# Shaping a nanobody against a Psychrobacter LysR regulator

The target, a LysR family transcriptional regulator from Psychrobacter (possibly one domain of it): MLDELIKIDIKTLRSFMAIVECQGVTAAQSRLNVTTSVISGHLTHLEDRLGMTLCHRGRAGFKLTEDGAAVYEACLSFTEAVASFQHQLHYIRQLDSVRGGHIRLCLIDQMPTLFL

The starting binder, a 126-residue nanobody: QVQLVESGGGPVEAGGSLRLSCAASGRNIDLYALAWFRQAPGKEREFLSVLRWSDGSTSIADSVKGRFTMSRDPAKITVYLQMNGLKPEDTAVYYCAAMLKNVERTNYSARIFRDWGQGTQVTVSS

The predicted pose of the binder on its target:
């Protein structure tokens, strides 16, 4: 499971979720504080990885494909699971600091970018 | 992901009226459209009406146009289906469903709706 998760670039999921929530690549730019070129690249990379087309930009504006809607809902479930995991790790860190020491977990440092 | 709870179903005489309610909860409700479907025994789920939450715009199936109307209460995050002139063929389980807005479609197929309530039974007696 973790090996498969490592193959999915979490930055591309973050960009796709922002595209959906802001209803477009241009609109997501200010939330993510990166260029539309970077966001579009992330979307392309995710689509190539999944073998799916997730959304289109047309004359009527932003549109999701049916696959895109399904992937977005999967992303919501994933972020809830990660949040639960991070909560458990924060509890562990609190126990260590009560003992007068600190342990910084590498997983916590790698995961926060998903939720920005 | 939207949680949906229907209510207001029950028995009703032909020619009567009912108002169904669907209370919604979840994150980012403004990204969703909420719809009513029904399913009679042995039949597929039939689209009835849809409301886009962000702007309140609605669309209704031709089969029930003029008898059914859809509305919302933004404060309660609730949608309603007002059903007038009920007929025995309206007997079905009525479902509330949610889809993300701006999904490509030719019609409102049940398969593009990913969140569903448990349904409420409407039984129209002759």
């Amino acid at each position: 499971m973790l090996d498969e998760l490592i193959k999915i670039d979490i930055k591309t999921l973050r960009s796709f979720m922002a595209i959906v929530e802001c209803q477009g690549v241009t609109a997501a730019q200010s939330r993510l504080n990166v260029t539309t070129s970077v966001i579009s690249g992330h979307l392309t990379h995710l689509e190539d990885r999944l073998g799916m087309t997730l959304c289109h930009r047309g004359r009527a504006g932003f549109k999701l494909t049916e696959d895109g809607a399904a992937v977005y809902e999967a992303c919501l479930s994933f972020t809830e699971a990660v949040a639960s995991f991070q909560h458990q790790l924060h509890y562990i860190r609190q126990l260590d600091s009560v003992r007068g020491g600190h342990i910084r977990l590498c997983l916590i440092d790698q995961m926060p970018t998903l939720f920005l | 992901q939207v949680q949906l709870v229907e209510s207001g179903g029950g028995p009703v005489e032909a020619g009567g009226s009912l108002r169904l309610s669907c209370a919604a909860s979840g994150r980012n409700i403004d990204l969703y459209a909420l719809a009513w479907f029904r399913q009679a025994p042995g039949k597929e789920r039939e689209f009835l009406s849809v409301l886009r939450w962000s702007d309140g715009s609605t669309s209704i199936a031709d089969s029930v146009k003029g008898r059914f109307t859809m509305s919302r209460d933004p404060a309660k995050i609730t949608v309603y289906l007002q059903m007038n002139g009920l007929k025995p063929e309206d007997t079905a389980v009525y479902y509330c469903a949610a889809m993300l807005k701006n999904v490509e479609r030719t019609n409102y197929s049940a398969r593009i709706f990913r969140d569903w309530g448990q349904g409420t039974q409407v039984t129209v007696s002759s």

The site combines the target's strand residues His56, Lys63 and Leu64, its loop residue Gln23, and a helical surface bearing acidic Glu66 and Glu73. The nanobody meets it mainly through its CDR3 loop, helped by CDR1. Numbering is sequential along each chain, with no antibody scheme.

Structures and outcomes alike are computed, so each verdict reflects how a model rates the interface and involves no experiment. Each round tests one replacement against the working design, the best so far.

## CDR3 and neighbouring CDR1

The binder's Ala110, in CDR3, has no stable contact with the target. What does p.Ala110Pro do? It leaves predicted binding about level and is not kept. Proline finds no partner either, and the loop seems to tolerate its rigidity.

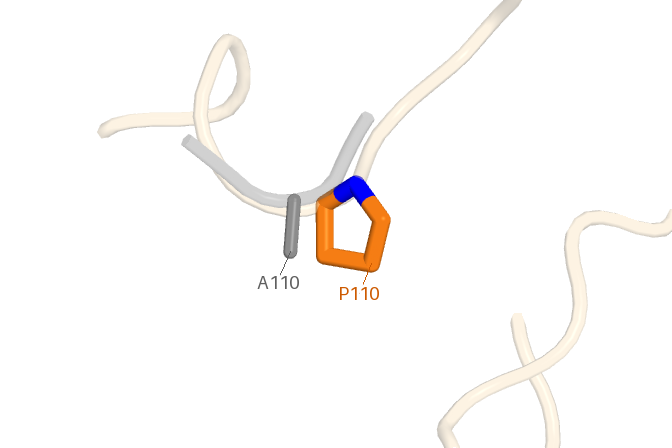
Close-up of p.Ala110Pro, with the old side chain gray and the new one orange; target residues, blue when drawn, are too distant to appear. In every panel, a dashed line is a polar contact in that particular model; the description keeps to bonds found in a majority of the models.

The binder's Asn102 hydrogen-bonds to target Gln23 and pairs backbone to backbone with Leu64. How does p.Asn102Ile fare? It scores far below the working design. No reliable pose emerges, plausibly because isoleucine lacks the amide that bonds to Gln23.

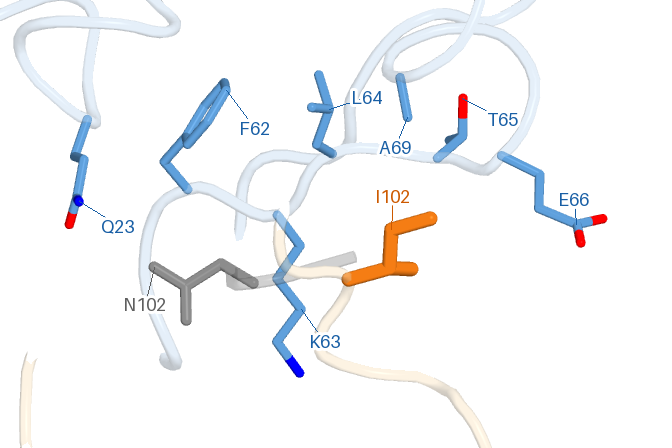
The p.Asn102Ile replacement near target Gln23, Phe62, Lys63 and Leu64.

Further along CDR3, Ile112 rests against target Glu66. Does p.Ile112Asn make a difference? The modelled interaction hardly changes, and isoleucine stays. Asn112 has no lasting contact and binder Leu100 leaves target Leu64, but binder Asn28 and Leu31 pick up target Glu21 and Gln23, respectively, which may compensate.

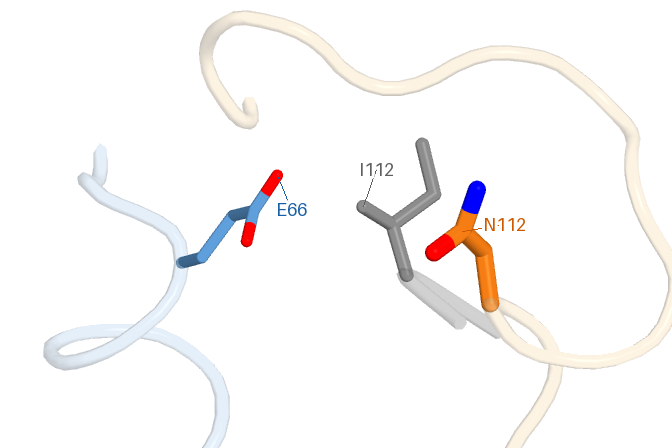
The p.Ile112Asn replacement beside target Glu66.

In CDR1, Arg27 only grazes target Leu76 and Thr79. What follows when p.Arg27Glu reverses its charge? The replacement is predicted to impair binding severely, leaving the pose uncertain. Such faint contacts do not explain this, though repulsion from nearby target Glu80 is a possibility.

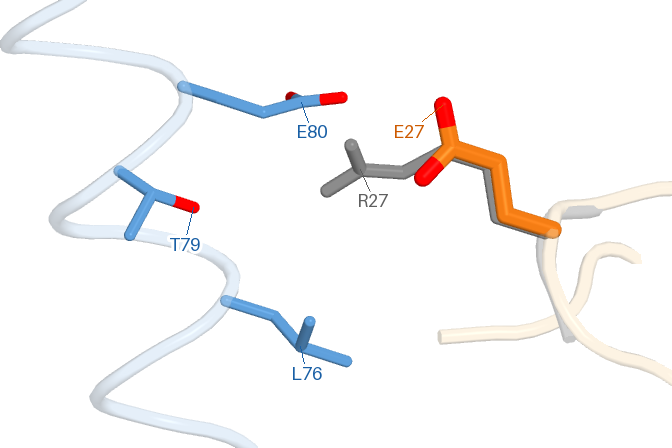
The p.Arg27Glu variant laid onto the earlier pose, with target Leu76, Thr79 and Glu80.

## CDR3 around the target's Leu64 and Glu66

The binder's Val103 nestles against target Leu64 and Glu66. How does the larger, more polar ring of p.Val103His suit this spot? The modelled interaction gets weaker. Histidine keeps Glu66 but loses Leu64. Although new contacts form elsewhere, binder Glu104 stops leaning on target His56 and Lys63, and binder Ile112 leaves Glu66, suggesting that the ring unsettles the loop.

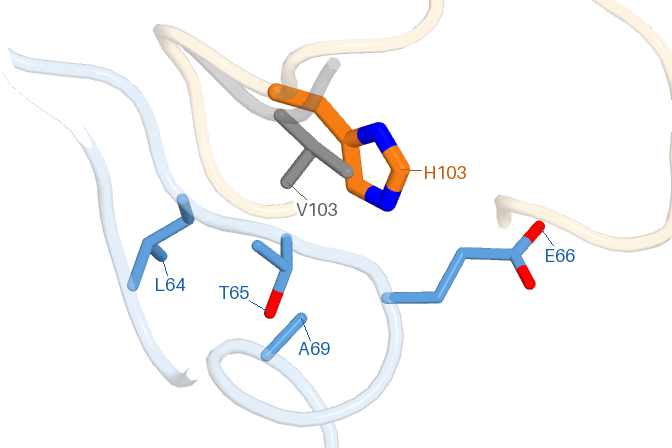
The p.Val103His replacement with target Leu64, Thr65, Glu66 and Ala69.

What about a smaller side chain against the same Leu64 and Glu66, through p.Val103Ser? This is expected to hurt greatly, and the binder cannot be placed with confidence. Both results suggest that valine's compact, nonpolar surface suits the target's leucine.

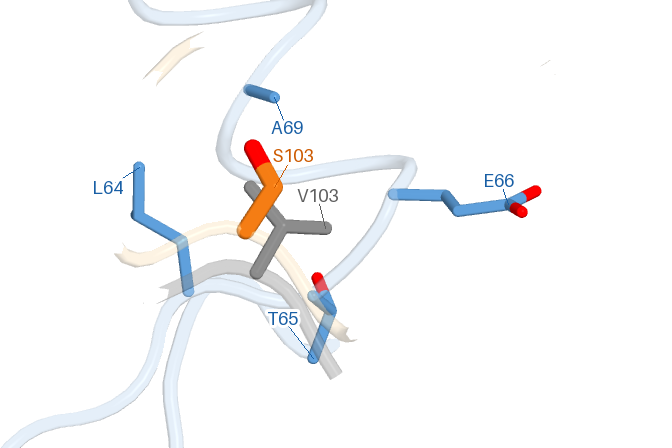
The p.Val103Ser replacement with target Leu64, Thr65, Glu66 and Ala69.

Back at the binder's Asn102, bonded to target Gln23 and Leu64, what if p.Asn102Gly removes the side chain? The variant scores far below the working design and has no dependable pose. Glycine cannot crowd anything, so the missing amide or a looser backbone is the likelier cause.

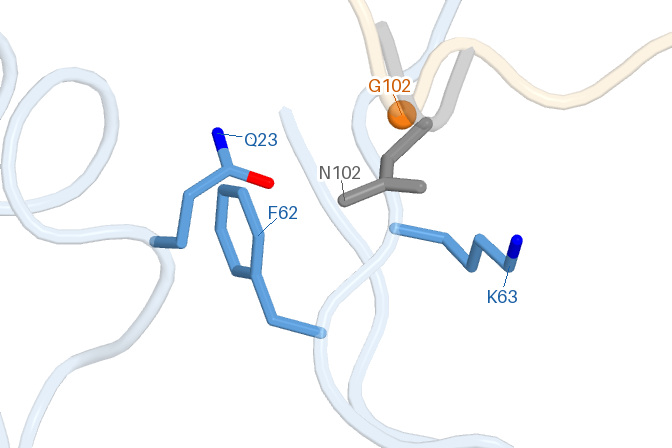
The p.Asn102Gly replacement near target Gln23, Phe62 and Lys63.

Ser109 in CDR3 makes no lasting contact with the target. What comes of p.Ser109Pro? It is predicted to improve binding and joins the working design. Proline has no stable contact either, so contacts offer no explanation. Its ring restricts the backbone and may favor a useful loop shape.

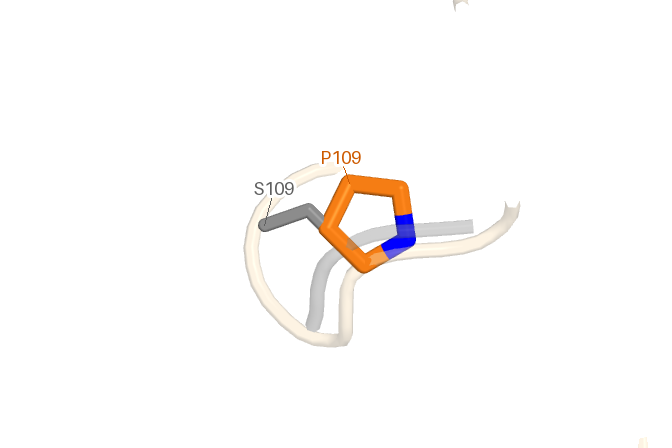
The p.Ser109Pro replacement, with no target residue close enough to draw.

The binder's Glu104 now hydrogen-bonds to target His56 and pairs with the backbone of Leu64. What happens when p.Glu104Asp shortens it by one carbon? The modelled interaction weakens, so glutamate stays. Aspartate keeps both bonds and touches target Lys63, and binder Arg105 and Arg114 gain contacts, but binder Val103 slips off Leu64. The shorter reach may cost the loop that nonpolar fit.

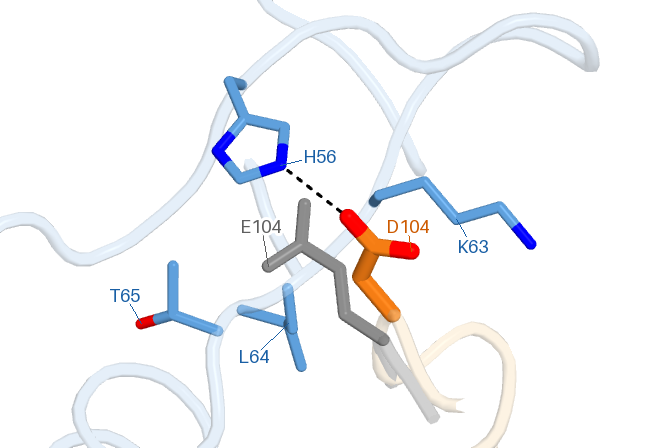
The p.Glu104Asp replacement with target His56, Lys63, Leu64 and Thr65.

With Pro109 in place, the binder's Asn102 still bonds to target Gln23 and Leu64. How does p.Asn102Ile do in this setting? Again it is predicted to impair binding sharply, with no trustworthy pose. The proline apparently cannot make up for the lost amide.

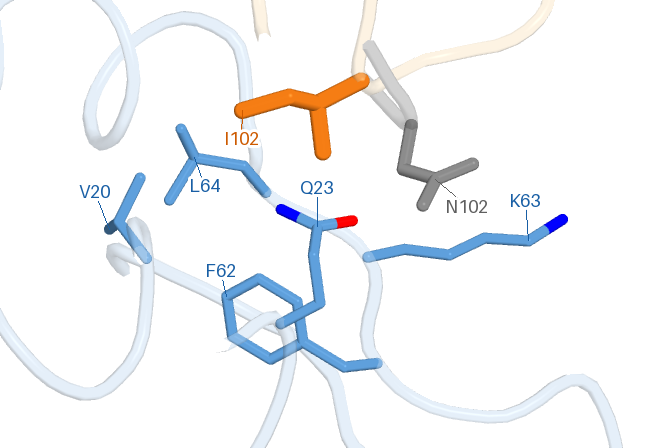
The p.Asn102Ile replacement among target Val20, Gln23, Phe62, Lys63 and Leu64.

The binder's Ile112 still lies against target Glu66. What does an aromatic ring bring in p.Ile112Tyr? This round scores below the working design. Tyrosine keeps the contact, but binder Val103 loses its own with Glu66. Since asparagine is tolerated in the earlier round, bulk is the likely problem.

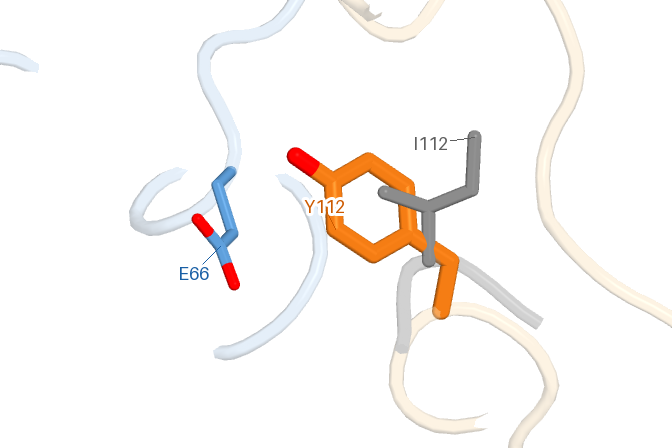
The p.Ile112Tyr replacement beside target Glu66.

Threonine is small and polar. How does p.Asn102Thr serve where the binder's asparagine bonds to target Gln23 and Leu64? The modelled interaction gets much weaker, and no convincing pose is found. A hydroxyl on a branched side chain apparently cannot reproduce asparagine's reach and geometry.

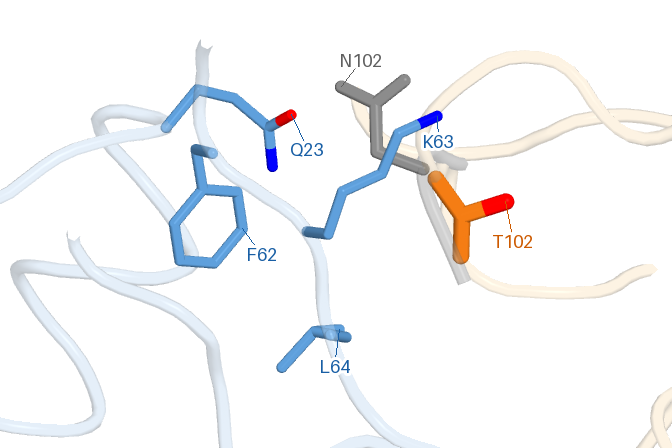
The p.Asn102Thr variant laid onto the earlier pose, with target Gln23, Phe62, Lys63 and Leu64.

## Loop residues facing the target's Glu73 and Gln23

Asp115 in CDR3 sits close to target Glu73, which is also negative. What is the effect of p.Asp115Tyr? It is expected to help and is carried forward. Tyrosine lies against Glu73 and hydrogen-bonds to it, probably turning a repulsion into an attraction. Meanwhile, binder Arg114 shifts from target Ala70 to Glu73, and binder Gln1 loses its bond to target Ser77.

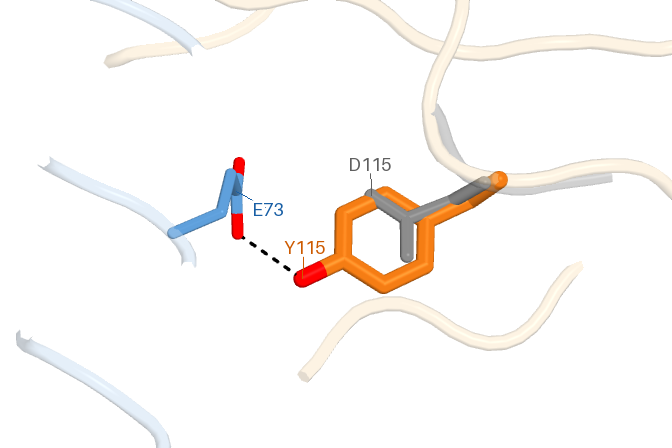
The p.Asp115Tyr replacement beside target Glu73.

The binder's Lys101 leans on target Gln23. How does CDR3 take a proline here, in p.Lys101Pro? The result falls far below the working design, with an unresolved pose. Proline may forfeit the Gln23 contact or distort the backbone just before Asn102.

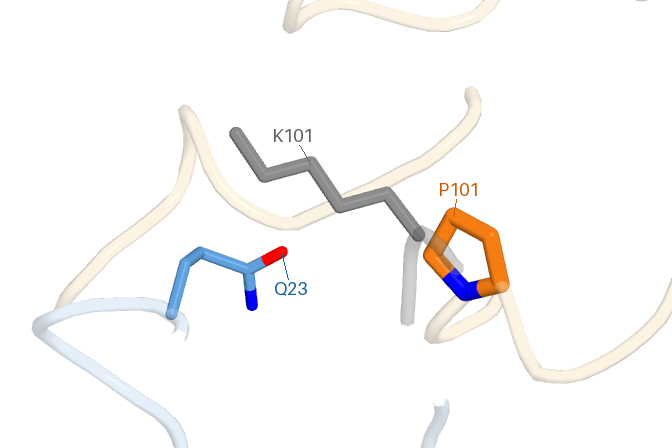
The p.Lys101Pro replacement beside target Gln23.

In CDR1, Tyr32 both touches target Glu73 and hydrogen-bonds to it. Where does p.Tyr32Met lead? It is predicted to impair binding greatly. Methionine makes no stable contact, and binder Ile112 leaves target Glu66. New salt bridges from binder Arg105 and Arg114 to Glu66 and Glu73, respectively, apparently cannot replace the ring and its hydroxyl.

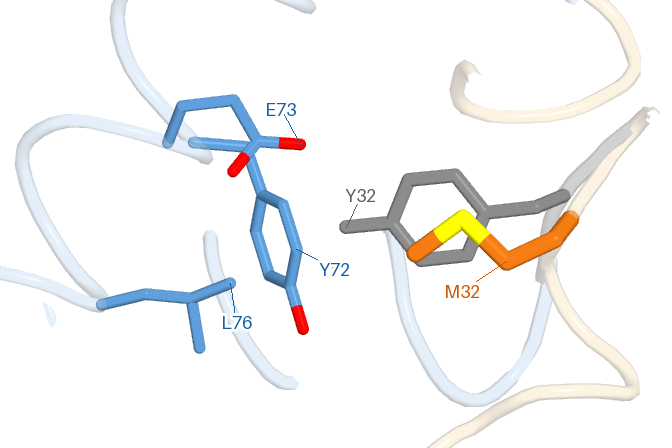
The p.Tyr32Met replacement with target Tyr72, Glu73 and Leu76.

The binder's Arg114 now rests on target Glu73. What if p.Arg114Tyr trades its positive charge for a ring? The modelled interaction gets stronger, and the working design adopts the replacement. Tyrosine covers both Ala70 and Glu73 on the target, suggesting that a broad fit matters more here than opposite charge.

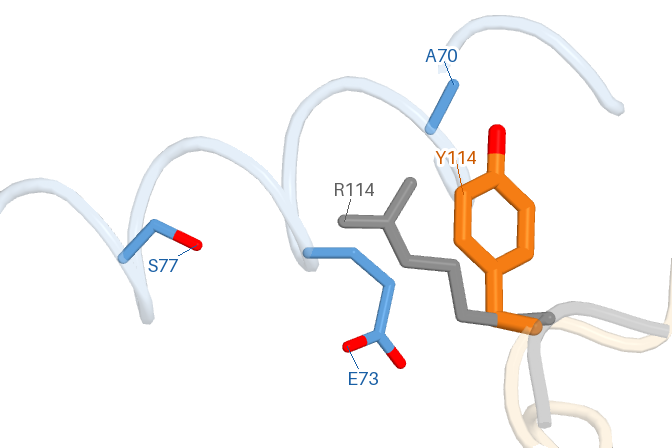
The p.Arg114Tyr replacement with target Ala70, Glu73 and Ser77.

The binder's Tyr32 still holds target Glu73 through close contact and a hydrogen bond. How does a positive charge compare, in p.Tyr32Lys? It is expected to hurt badly, and the pose becomes unreliable. As with methionine, a flexible chain seems a poor substitute for a rigid ring that positions a hydroxyl.

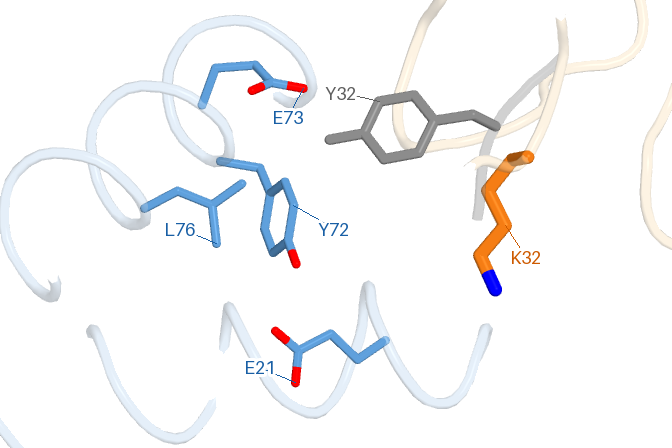
The p.Tyr32Lys variant laid onto the earlier pose, with target Glu21, Tyr72, Glu73 and Leu76.

## The whole interface

The best design overall carries p.Ser109Pro, p.Arg114Tyr and p.Asp115Tyr. It scores far above the start, and its interface is predicted with confidence.

Its sequence is: QVQLVESGGGPVEAGGSLRLSCAASGRNIDLYALAWFRQAPGKEREFLSVLRWSDGSTSIADSVKGRFTMSRDPAKITVYLQMNGLKPEDTAVYYCAAMLKNVERTNYPARIFYYWGQGTQVTVSS

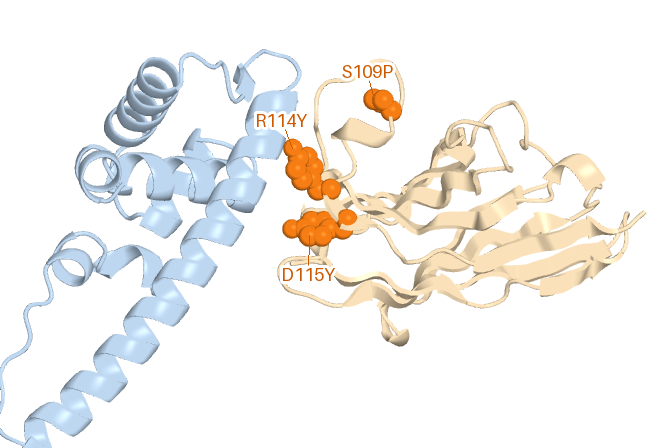
The final complex, with the target pale blue, the binder pale orange and the side chains that differ from the start as orange spheres.

The predictions favor a binder whose CDR3 pairs with the backbone of target Leu64 through positions 102 and 104. That stretch does best with asparagine at 102 for target Gln23, compact nonpolar valine at 103 for Leu64, and glutamate rather than aspartate at 104, facing His56. Binder Leu100 adds nonpolar contact and Arg111 forms a salt bridge with target Glu66, though neither is tested by replacement.

Around target Glu73, the predictions favor tyrosines: at binder positions 32 and 115 for close contact and hydrogen bonds, and at 114 to reach target Ala70 as well. Away from the contacts, they favor proline at 109. They disfavor acidic residues at 27 and 115, proline at 101, a bulky ring at 112, and every tested substitute for the binder's Tyr32, Asn102 and Val103.